The target was a DUF1810 domain-containing protein from Prevotellaceae: MMNNSDKYNLLRFVEAQEAYGIYDIAVSELERGRKRSHWIWFVFPQMKGLGYSYNSNFYGITCREEAEAYLENKILNERLRKVCRILLEQVRGGRSVHQILGGIDSYKVESCLTLFDAVLPNDIFAECLEVCYQGERDEKSLDMLRS

The starting design was a minibinder of 81 residues: QSEEEEEEEEEEAEEVVQNLENLAEYLKRRKAEGKPPSKESVRERVEKMFDKQLAFAEGKGNKIAIKALKEAFKEIMALLQ

The two are predicted to dock like this:
């Protein structure tokens, strides 16, 4: 009988985050207010189809049900919430998401937050969108969820 | 080839370099800690990553990414000799 966590191969996110200690590095960089290493795709996942690259494709969330499964995974949920809290603290402390992430990755994080807010409204993802993005959502992500 | 398609191909090629930079930084940290990983384990990981990314780039016909990947792979494998 197939394990539901394996249906979407969520292990790919856990493996990417643990490879090279990169998740811990991502946390440290966000705590210092500036991303310097390359981890955005598997730390702040977005809908598949928004990017054109191998990483954007491989780490793309395919549907609402995959995003729901992502949040039901204890490890992935805790890790996503942790980096969201750190981002909130940095922005409330005076940095913009652009200063922390750069322009391209700022858009990827907005898309990530939009996806998970749609799946779990009125939670940390909505708070991040309000504080970090003036309440704006990525309409392309929302359109993809309706299909 | 449109300008939009060219930009997408260049972004893929840059991502190939970024993925390999993460590996290079990892190797640097492990060496600094006095615990470099075995050459065999790093070689296996690099070969797996190369195979997956090459198949993706070839499937899209992205010559820029293919070239970047082959150059980066050659450089890293030389360091693991």
């Amino acid at each position: 009988m197939m394990n539901n966590s394996d249906k979407y191969n969520l292990l790919r996110f856990v493996e990417a985050q643990e490879a090279y200690g990169i998740y811990d590095i991502a946390v440290s960089e966000l705590e210092r207010g500036r991303k310097r290493s390359h981890w955005i795709w598997f730390v702040f996942p977005q809908m598949k189809g928004l990017g054109y690259s191998y990483n954007s494709n491989f780490y793309g969330i395919t549907c609402r049900e995959e995003a729901e499964a992502y949040l039901e995974n204890k490890i992935l949920n805790e890790r996503l919430r942790k980096v969201c809290r750190i981002l909130l603290e940095q922005v409330r402390g005076g940095r913009s998401v652009h200063q922390i992430l750069g322009g391209i990755d700022s858009y990827k994080v907005e898309s990530c937050l939009t996806l998970f807010d749609a799946v779990l409204p009125n939670d940390i993802f909505a708070e991040c969108l309000e504080v970090c993005y003036q309440g704006e959502r990525d309409e392309k992500s929302l359109d993809m969820l309706r299909s | 080839q449109s300008e939009e398609e060219e930009e997408e191909e260049e972004e893929e090629a840059e991502e190939v370099v970024q993925n390999l930079e993460n590996l290079a930084e990892y190797l640097k940290r492990r060496k600094a800690e006095g615990k470099p990983p075995s050459k065999e384990s790093v070689r296996e990981r690099v070969e797996k990553m190369f195979d997956k990314q090459l198949a993706f780039a070839e499937g899209k016909g992205n010559k820029i990414a293919i070239k970047a990947l082959k150059e980066a792979f050659k450089e890293i494998m030389a360091l693991l000799q």

Every structure and every effect on binding described here was predicted by computation, and none was measured.

The site was rich in aromatic and polar side chains, and the binder met it with two helices. On helix 1, E8 and E12 lay against target Y52 and S53, respectively, while E15 hydrogen-bonded to target W41 and S53 and to the backbone of Y54 and N55. Further along, binder N19 bonded to target N55, and binder Q18, E21 and N22 gathered around target H38. Binder L23 and Y26, with R45 from helix 2, rested on target Y20. Helix 2 also laid K52, Q53, F56 and K60 along the target stretch from Y52 to N57. Each step was made on the best design so far, called the parent sequence, and compared with it.

The first step, E8Y, gave a poorer predicted binder. The glutamate had both rested on target Y52 and hydrogen-bonded to it. Two tyrosines can stack in principle, but the mutant could not be placed reliably on the target, so there was no evidence that these did.

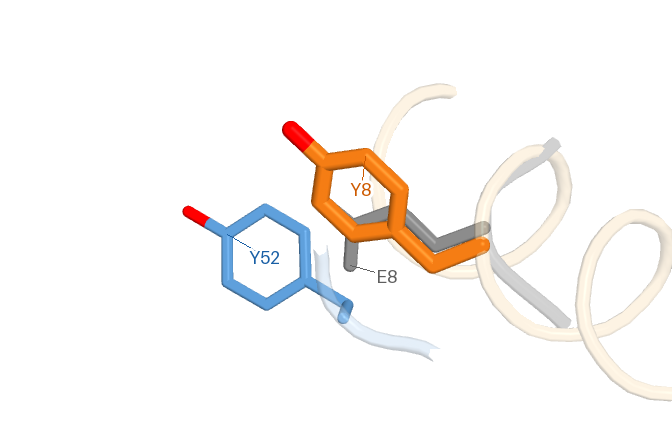
E8Y beside target Y52, with the old side chain in gray, the new one in orange and the target in blue. Each close-up shows one of several predicted models, with close polar atoms joined by dashes; the discussion ignores those that don't recur across predictions.

Step 2 combined E8D, Q18L and R45K, and it ranked lower. The mutations shortened the acid at target Y52, removed the amide beside target H38 and replaced the flat guanidinium near target Y20 with an amine. The modelled complex was too uncertain to show which mattered.

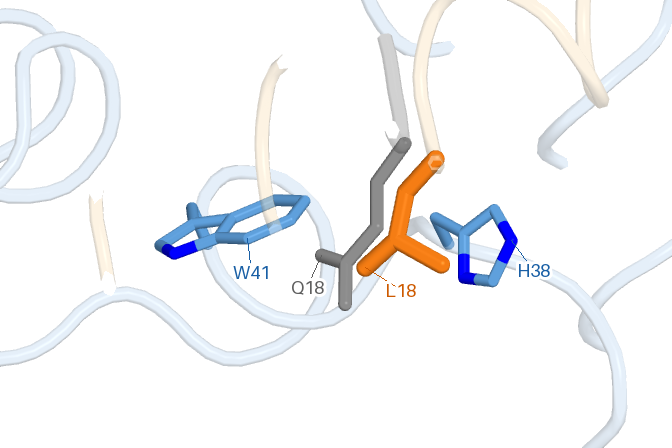
Q18L with target H38 and W41.

In step 3, E8D, E15D and F56H were together disfavored by the calculation, and no dependable binding geometry emerged. Aspartate keeps the charge of glutamate with less reach, so it may have fallen short of the partners of binder E15, including target W41 and S53. Histidine also offered target Y54 a smaller, more polar ring.

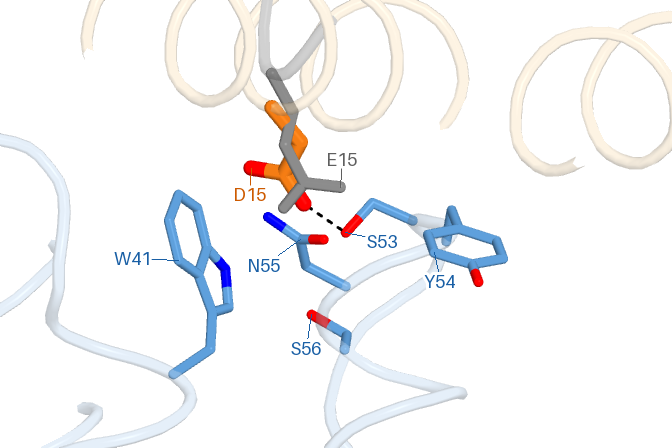
E15D among target W41, S53, Y54 and N55.

N19F came out behind in the prediction at step 4. A phenyl ring cannot make the hydrogen bond that the asparagine had made with target N55. That loss was a plausible cause, although the mutant's position on the target was unresolved.

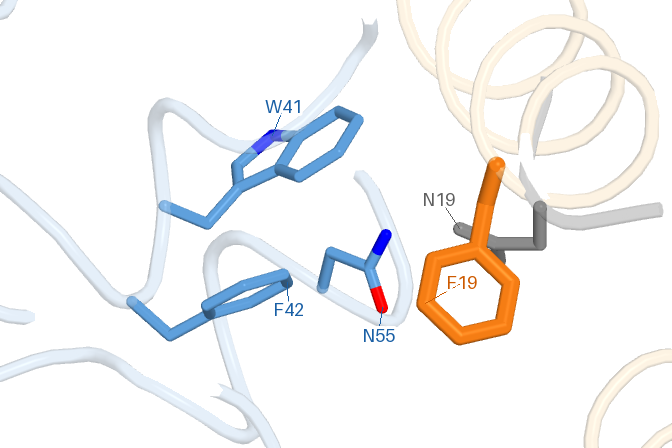
N19F near target W41, F42 and N55.

Step 5, E11Q, was predicted to boost binding. The helix 1 glutamate had only grazed target Y52, whereas the similarly sized glutamine settled against it, perhaps because a neutral group is easier to shield from water. Binder Q18 also reached target W41, and binder E15 gained a salt bridge with target K108 while giving up its contacts with target N55. This design became the parent sequence.

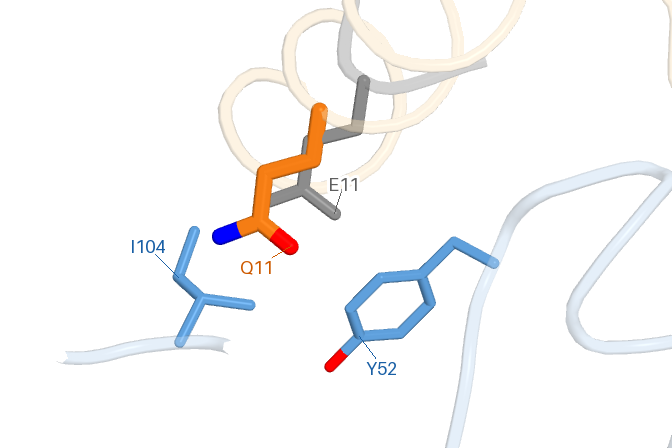
E11Q with target Y52 and I104.

With E8R alone, step 6 ranked lower. In the parent sequence, E8 still leaned on target Y52, though without its earlier hydrogen bond. Arginine reversed the charge and lengthened the side chain, but the resulting model was too unsure to reveal its contacts.

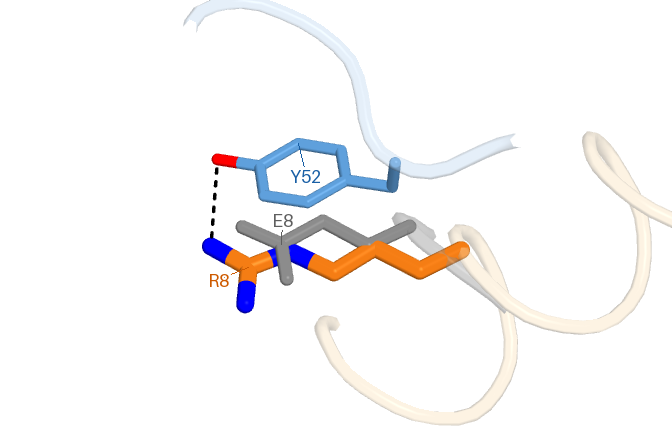
E8R next to target Y52.

Step 7 joined E8R with L27I and R45D and produced a far better predicted binder. Binder R8 lay against target Y52, and position 27 had no lasting contact with the target before or after. On helix 2, D45 kept the hydrogen bond to target Y20 that R45 made in the parent sequence, without the arginine's packing. These contacts did not explain so large a gain. Since E8R alone had been disfavored, the benefit presumably depended on one or both of its companions. All three were carried forward.

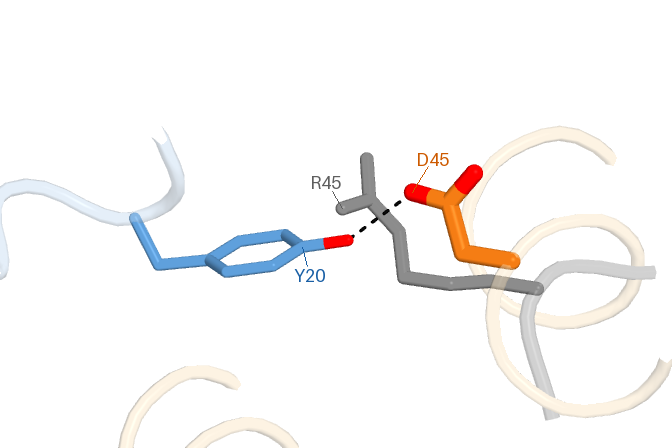
R45D beside target Y20.

Q11Y, Q18R and N22Y, in step 8, came out far behind in the prediction. Binder Y11 touched target I104 in place of Y52. Binder R18 formed a salt bridge with target D105 but approached the positive charge of target K35. Binder Y22 spread across target I22, H38, W41 and F42, losing the asparagine's bond to the H38 backbone. The whole binder shifted, picking up contacts with target S53 and I104 while R8, E15 and L23 lost their packing against target Y52, W41 and Y20, respectively. The larger side chains may have gained local contacts at the expense of the overall fit.

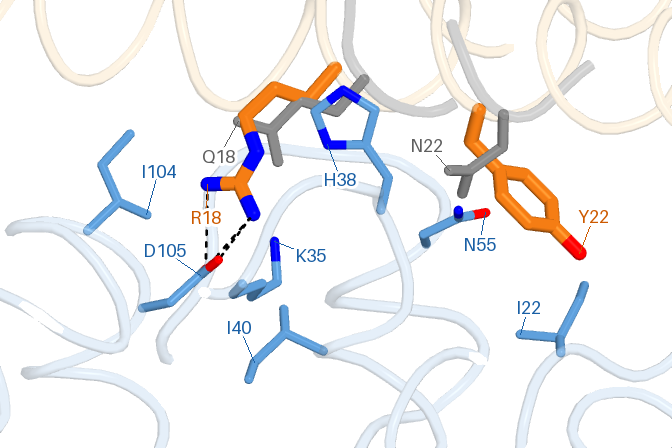
Q18R and N22Y near target I22, K35, H38 and D105, with the old binder laid onto the new pose.

Step 9, P37I, was favored by the calculation. Neither residue at this binder loop position made a persistent contact with the target. Elsewhere, binder V42 came to rest on target Y20, and binder R29 lost its bond to that residue's backbone. Replacing proline relaxes a backbone constraint, which might have let the helices settle differently. I37 joined the parent sequence.

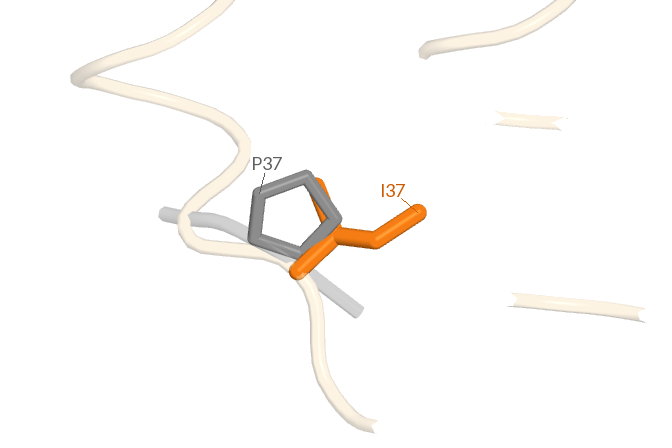
P37I in the binder loop, with no target residue close enough to be drawn.

In step 10, E15K, L23M and D45N were predicted to diminish binding greatly. The binder adopted a different orientation in which none of the new residues held on to the target. Binder L23 and D45 had both met target Y20, and E15 had linked target W41, S53 and K108. Lysine cannot accept the glutamate's hydrogen bonds and would repel K108, making E15K a likely contributor, though it was not tested alone.

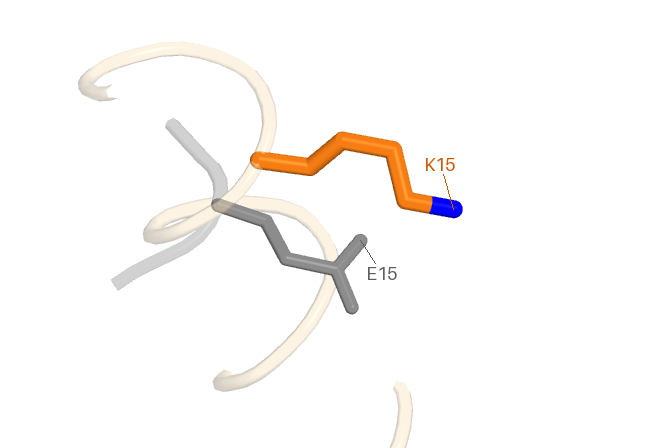
E15K with the old binder laid onto the new pose and no target residue near enough to be drawn.

The single mutation F56M ranked far lower in step 11. Methionine touched the same target residues as phenylalanine, namely S53, Y54 and N57. However, binder E15 lost its hold on target W41 and binder V42 left target Y20, while binder E12 gained contact with target Y52. A rigid ring at this helix 2 position may have braced the wider interface in a way that a flexible chain could not.

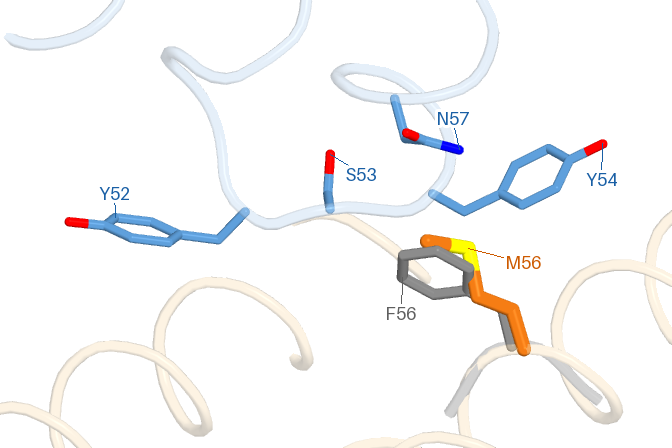
F56M against target Y52, S53, Y54 and N57.

Step 12 introduced N22I, L23F and F56L, yielding a much poorer predicted binder. Binder I22 met target F42 instead of bonding to the H38 backbone, F23 stayed on target Y20, and L56 covered target S53 and Y54. Binder E15 again parted from target W41, this time moving toward target Y52. The result fitted a need for a ring at position 56, but the other mutations could also have contributed.

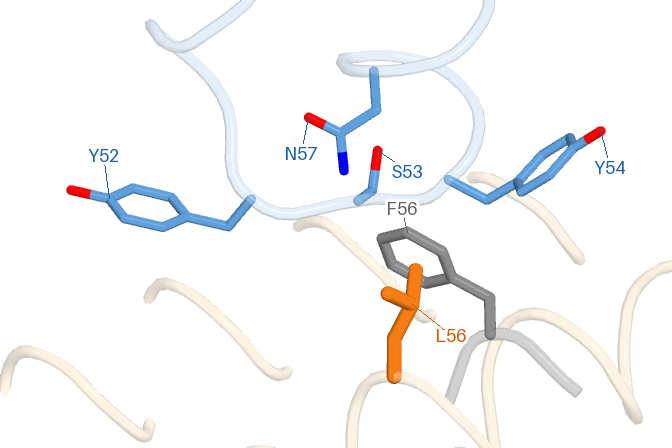
F56L with target Y52, S53, Y54 and N57.

E12L, in step 13, was strongly disfavored by the calculation. Leucine kept the glutamate's contact with target S53 and added target Y52, but binder K60 lost its hydrogen bond to the Y52 backbone. The acid may have helped to position that lysine, although the contacts alone did not account for the size of the drop.

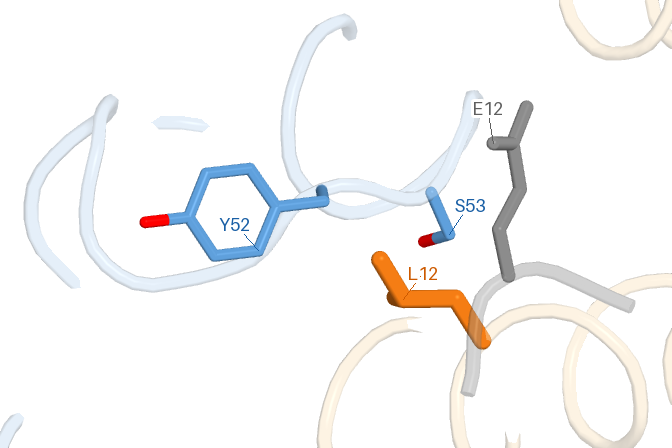
E12L beside target Y52 and S53.

Step 14 brought V16S, S41K and F56Y, which came out ahead in the prediction. Binder position 16 remained without a stable target contact, and binder position 41 still only brushed target Y20. Binder Y56 kept a ring on target S53 and Y54, let go of N57 and hydrogen-bonded to the Y52 backbone. Binder Q53 also gained a bond to target N55, and binder E12 reached target Y52. The added hydroxyl offered a reasonable explanation, but its effect was not isolated. All three mutations entered the parent sequence.

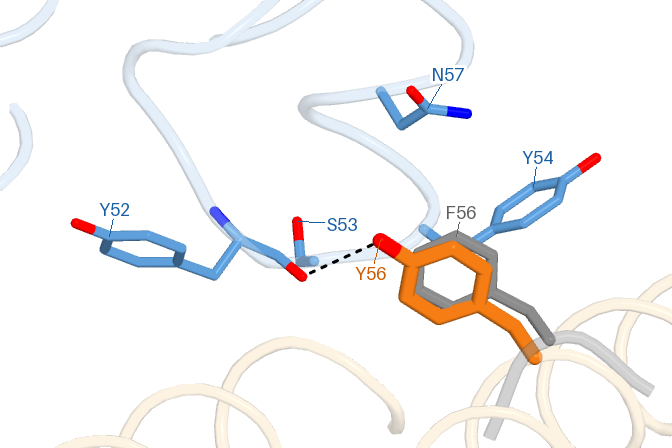
F56Y alongside target Y52, S53, Y54 and N57.

E21T left predicted binding about unchanged in step 15. The glutamate's hydrogen bond to target H38 gave way to simple packing by threonine, suggesting that this bond was replaceable. The parent sequence kept E21.

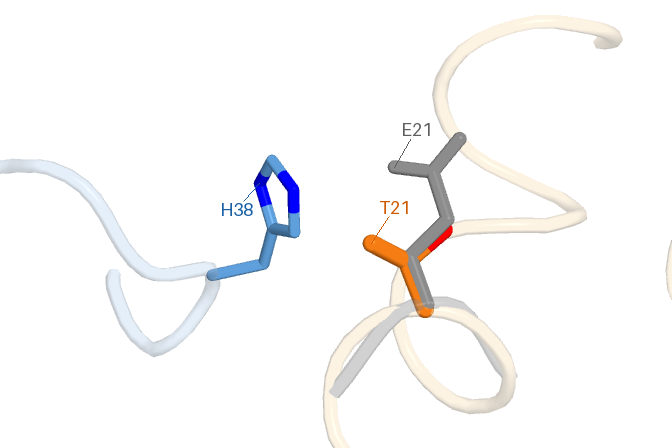
E21T next to target H38.

With E12M, E21I and L23N, step 16 ranked far lower. Hydrophobic residues replaced the acids at target Y52 and H38, and a polar amide replaced the leucine on target Y20. No trustworthy arrangement of the complex was obtained, so the cause stayed open, though E12M resembled the earlier E12L.

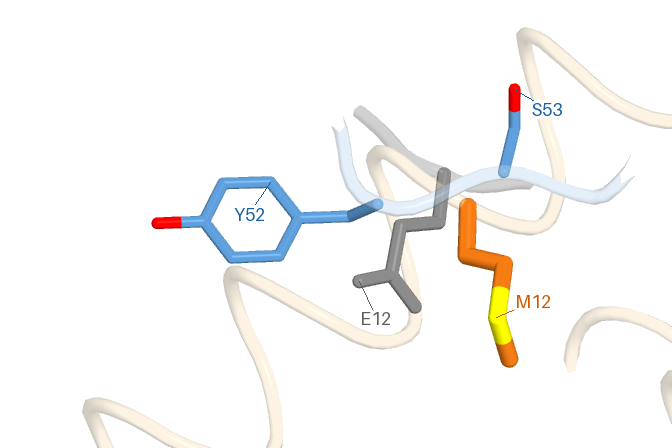
E12M near target Y52 and S53.

Step 17, comprising E15R, E21G and V42I, was predicted to diminish binding sharply. Binder R15 lay against target I104, having lost the glutamate's bonds to target W41 and S53 and its salt bridge with K108. Binder G21 no longer engaged target H38, and glycine also tends to destabilize helices. Binder I42 stayed on target Y20. As in step 10, a positive charge at position 15 was a likely cause, but it came with other changes.

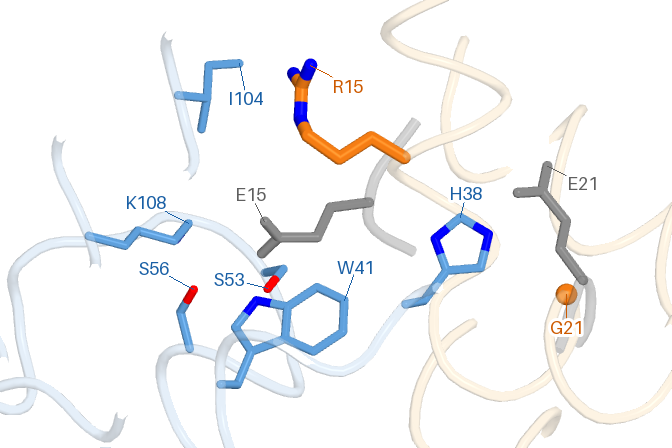
E15R and E21G with target H38, W41, S53, I104 and K108.

In step 18, Y26F ranked about level with the parent sequence and was not adopted. Both rings rested on target Y20, so the hydroxyl at this helix 1 position appeared to contribute little.

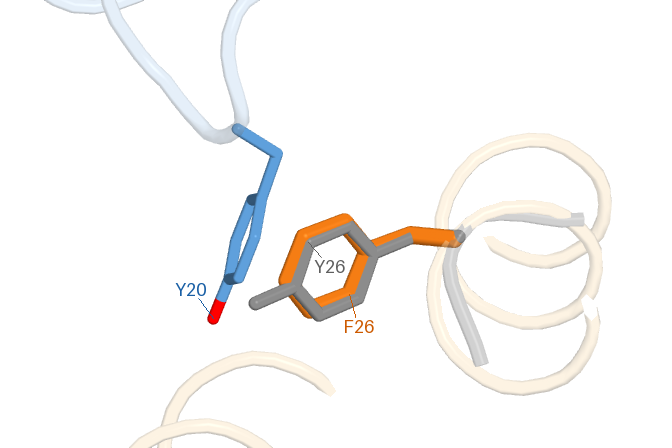
Y26F against target Y20.

D45H, Y56F and K60W made step 19 a poorer predicted binder. Binder H45 preserved both hydrogen bonding and packing with target Y20. However, F56 lacked the hydroxyl that had reached the backbone of target Y52, and W60 lost the lysine's bond to that backbone without finding another partner. Binder V42 and Q53 also lost their respective contacts with target Y20 and N55. This was consistent with a benefit from polar contacts to the Y52 backbone, and the parent sequence was retained.

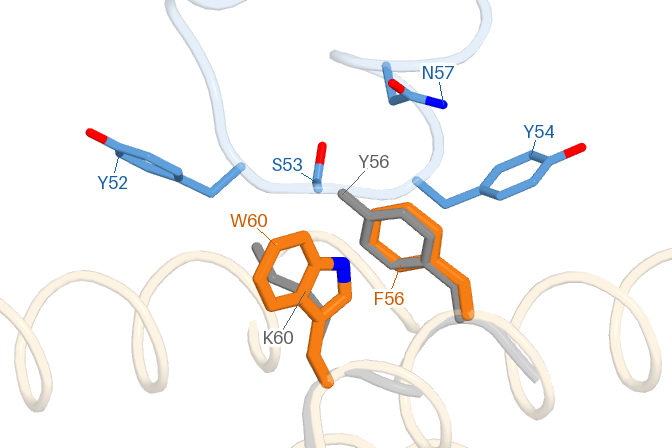
Y56F and K60W near target Y52, S53, Y54 and N57.

The best design overall came from step 14 and carried E8R, E11Q, V16S, L27I, P37I, S41K, R45D and F56Y. It ranked far higher than the starting design, and its interface was predicted with confidence.

Its sequence was: QSEEEEEREEQEAEESVQNLENLAEYIKRRKAEGKPISKEKVREDVEKMFDKQLAYAEGKGNKIAIKALKEAFKEIMALLQ

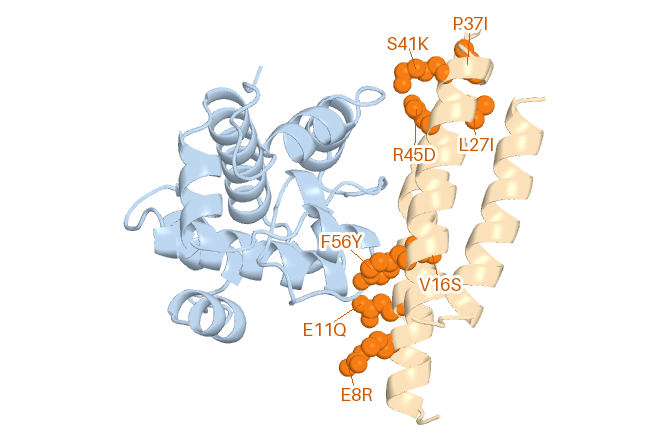
The whole final complex, with the target in pale blue, the binder in pale orange and side chains that differ from the start as orange spheres.

Against this target, the predictions favored a polar center flanked by ring packing. On helix 1, that meant glutamate at 15 to engage target W41, S53 and K108, a neutral glutamine at 11, and amides at 18, 19 and 22 facing target H38, W41 and N55. On helix 2, they favored an aromatic ring at 56 over target S53 and Y54, with tyrosine there and lysine at 60 bonding to the target Y52 backbone. In the best design, target Y20 was surrounded by binder L23, V42, a hydrogen-bonding D45 and a ring at 26 that could be tyrosine or phenylalanine. Binder position 21 tolerated threonine, and isoleucine was preferred to proline at 37, away from the interface.

The calculation disfavored leucine at binder position 12, phenylalanine at 19, methionine at 56, and tyrosine or arginine introduced alone at 8. It also disfavored combinations that shortened or reversed the acid at 15, or that put bulkier residues at 11, 18 and 22. Several designs with new contacts ranked lower, so the predictions favored adding a contact while keeping the existing hydrogen bonds to target W41, S53 and the Y52 backbone intact.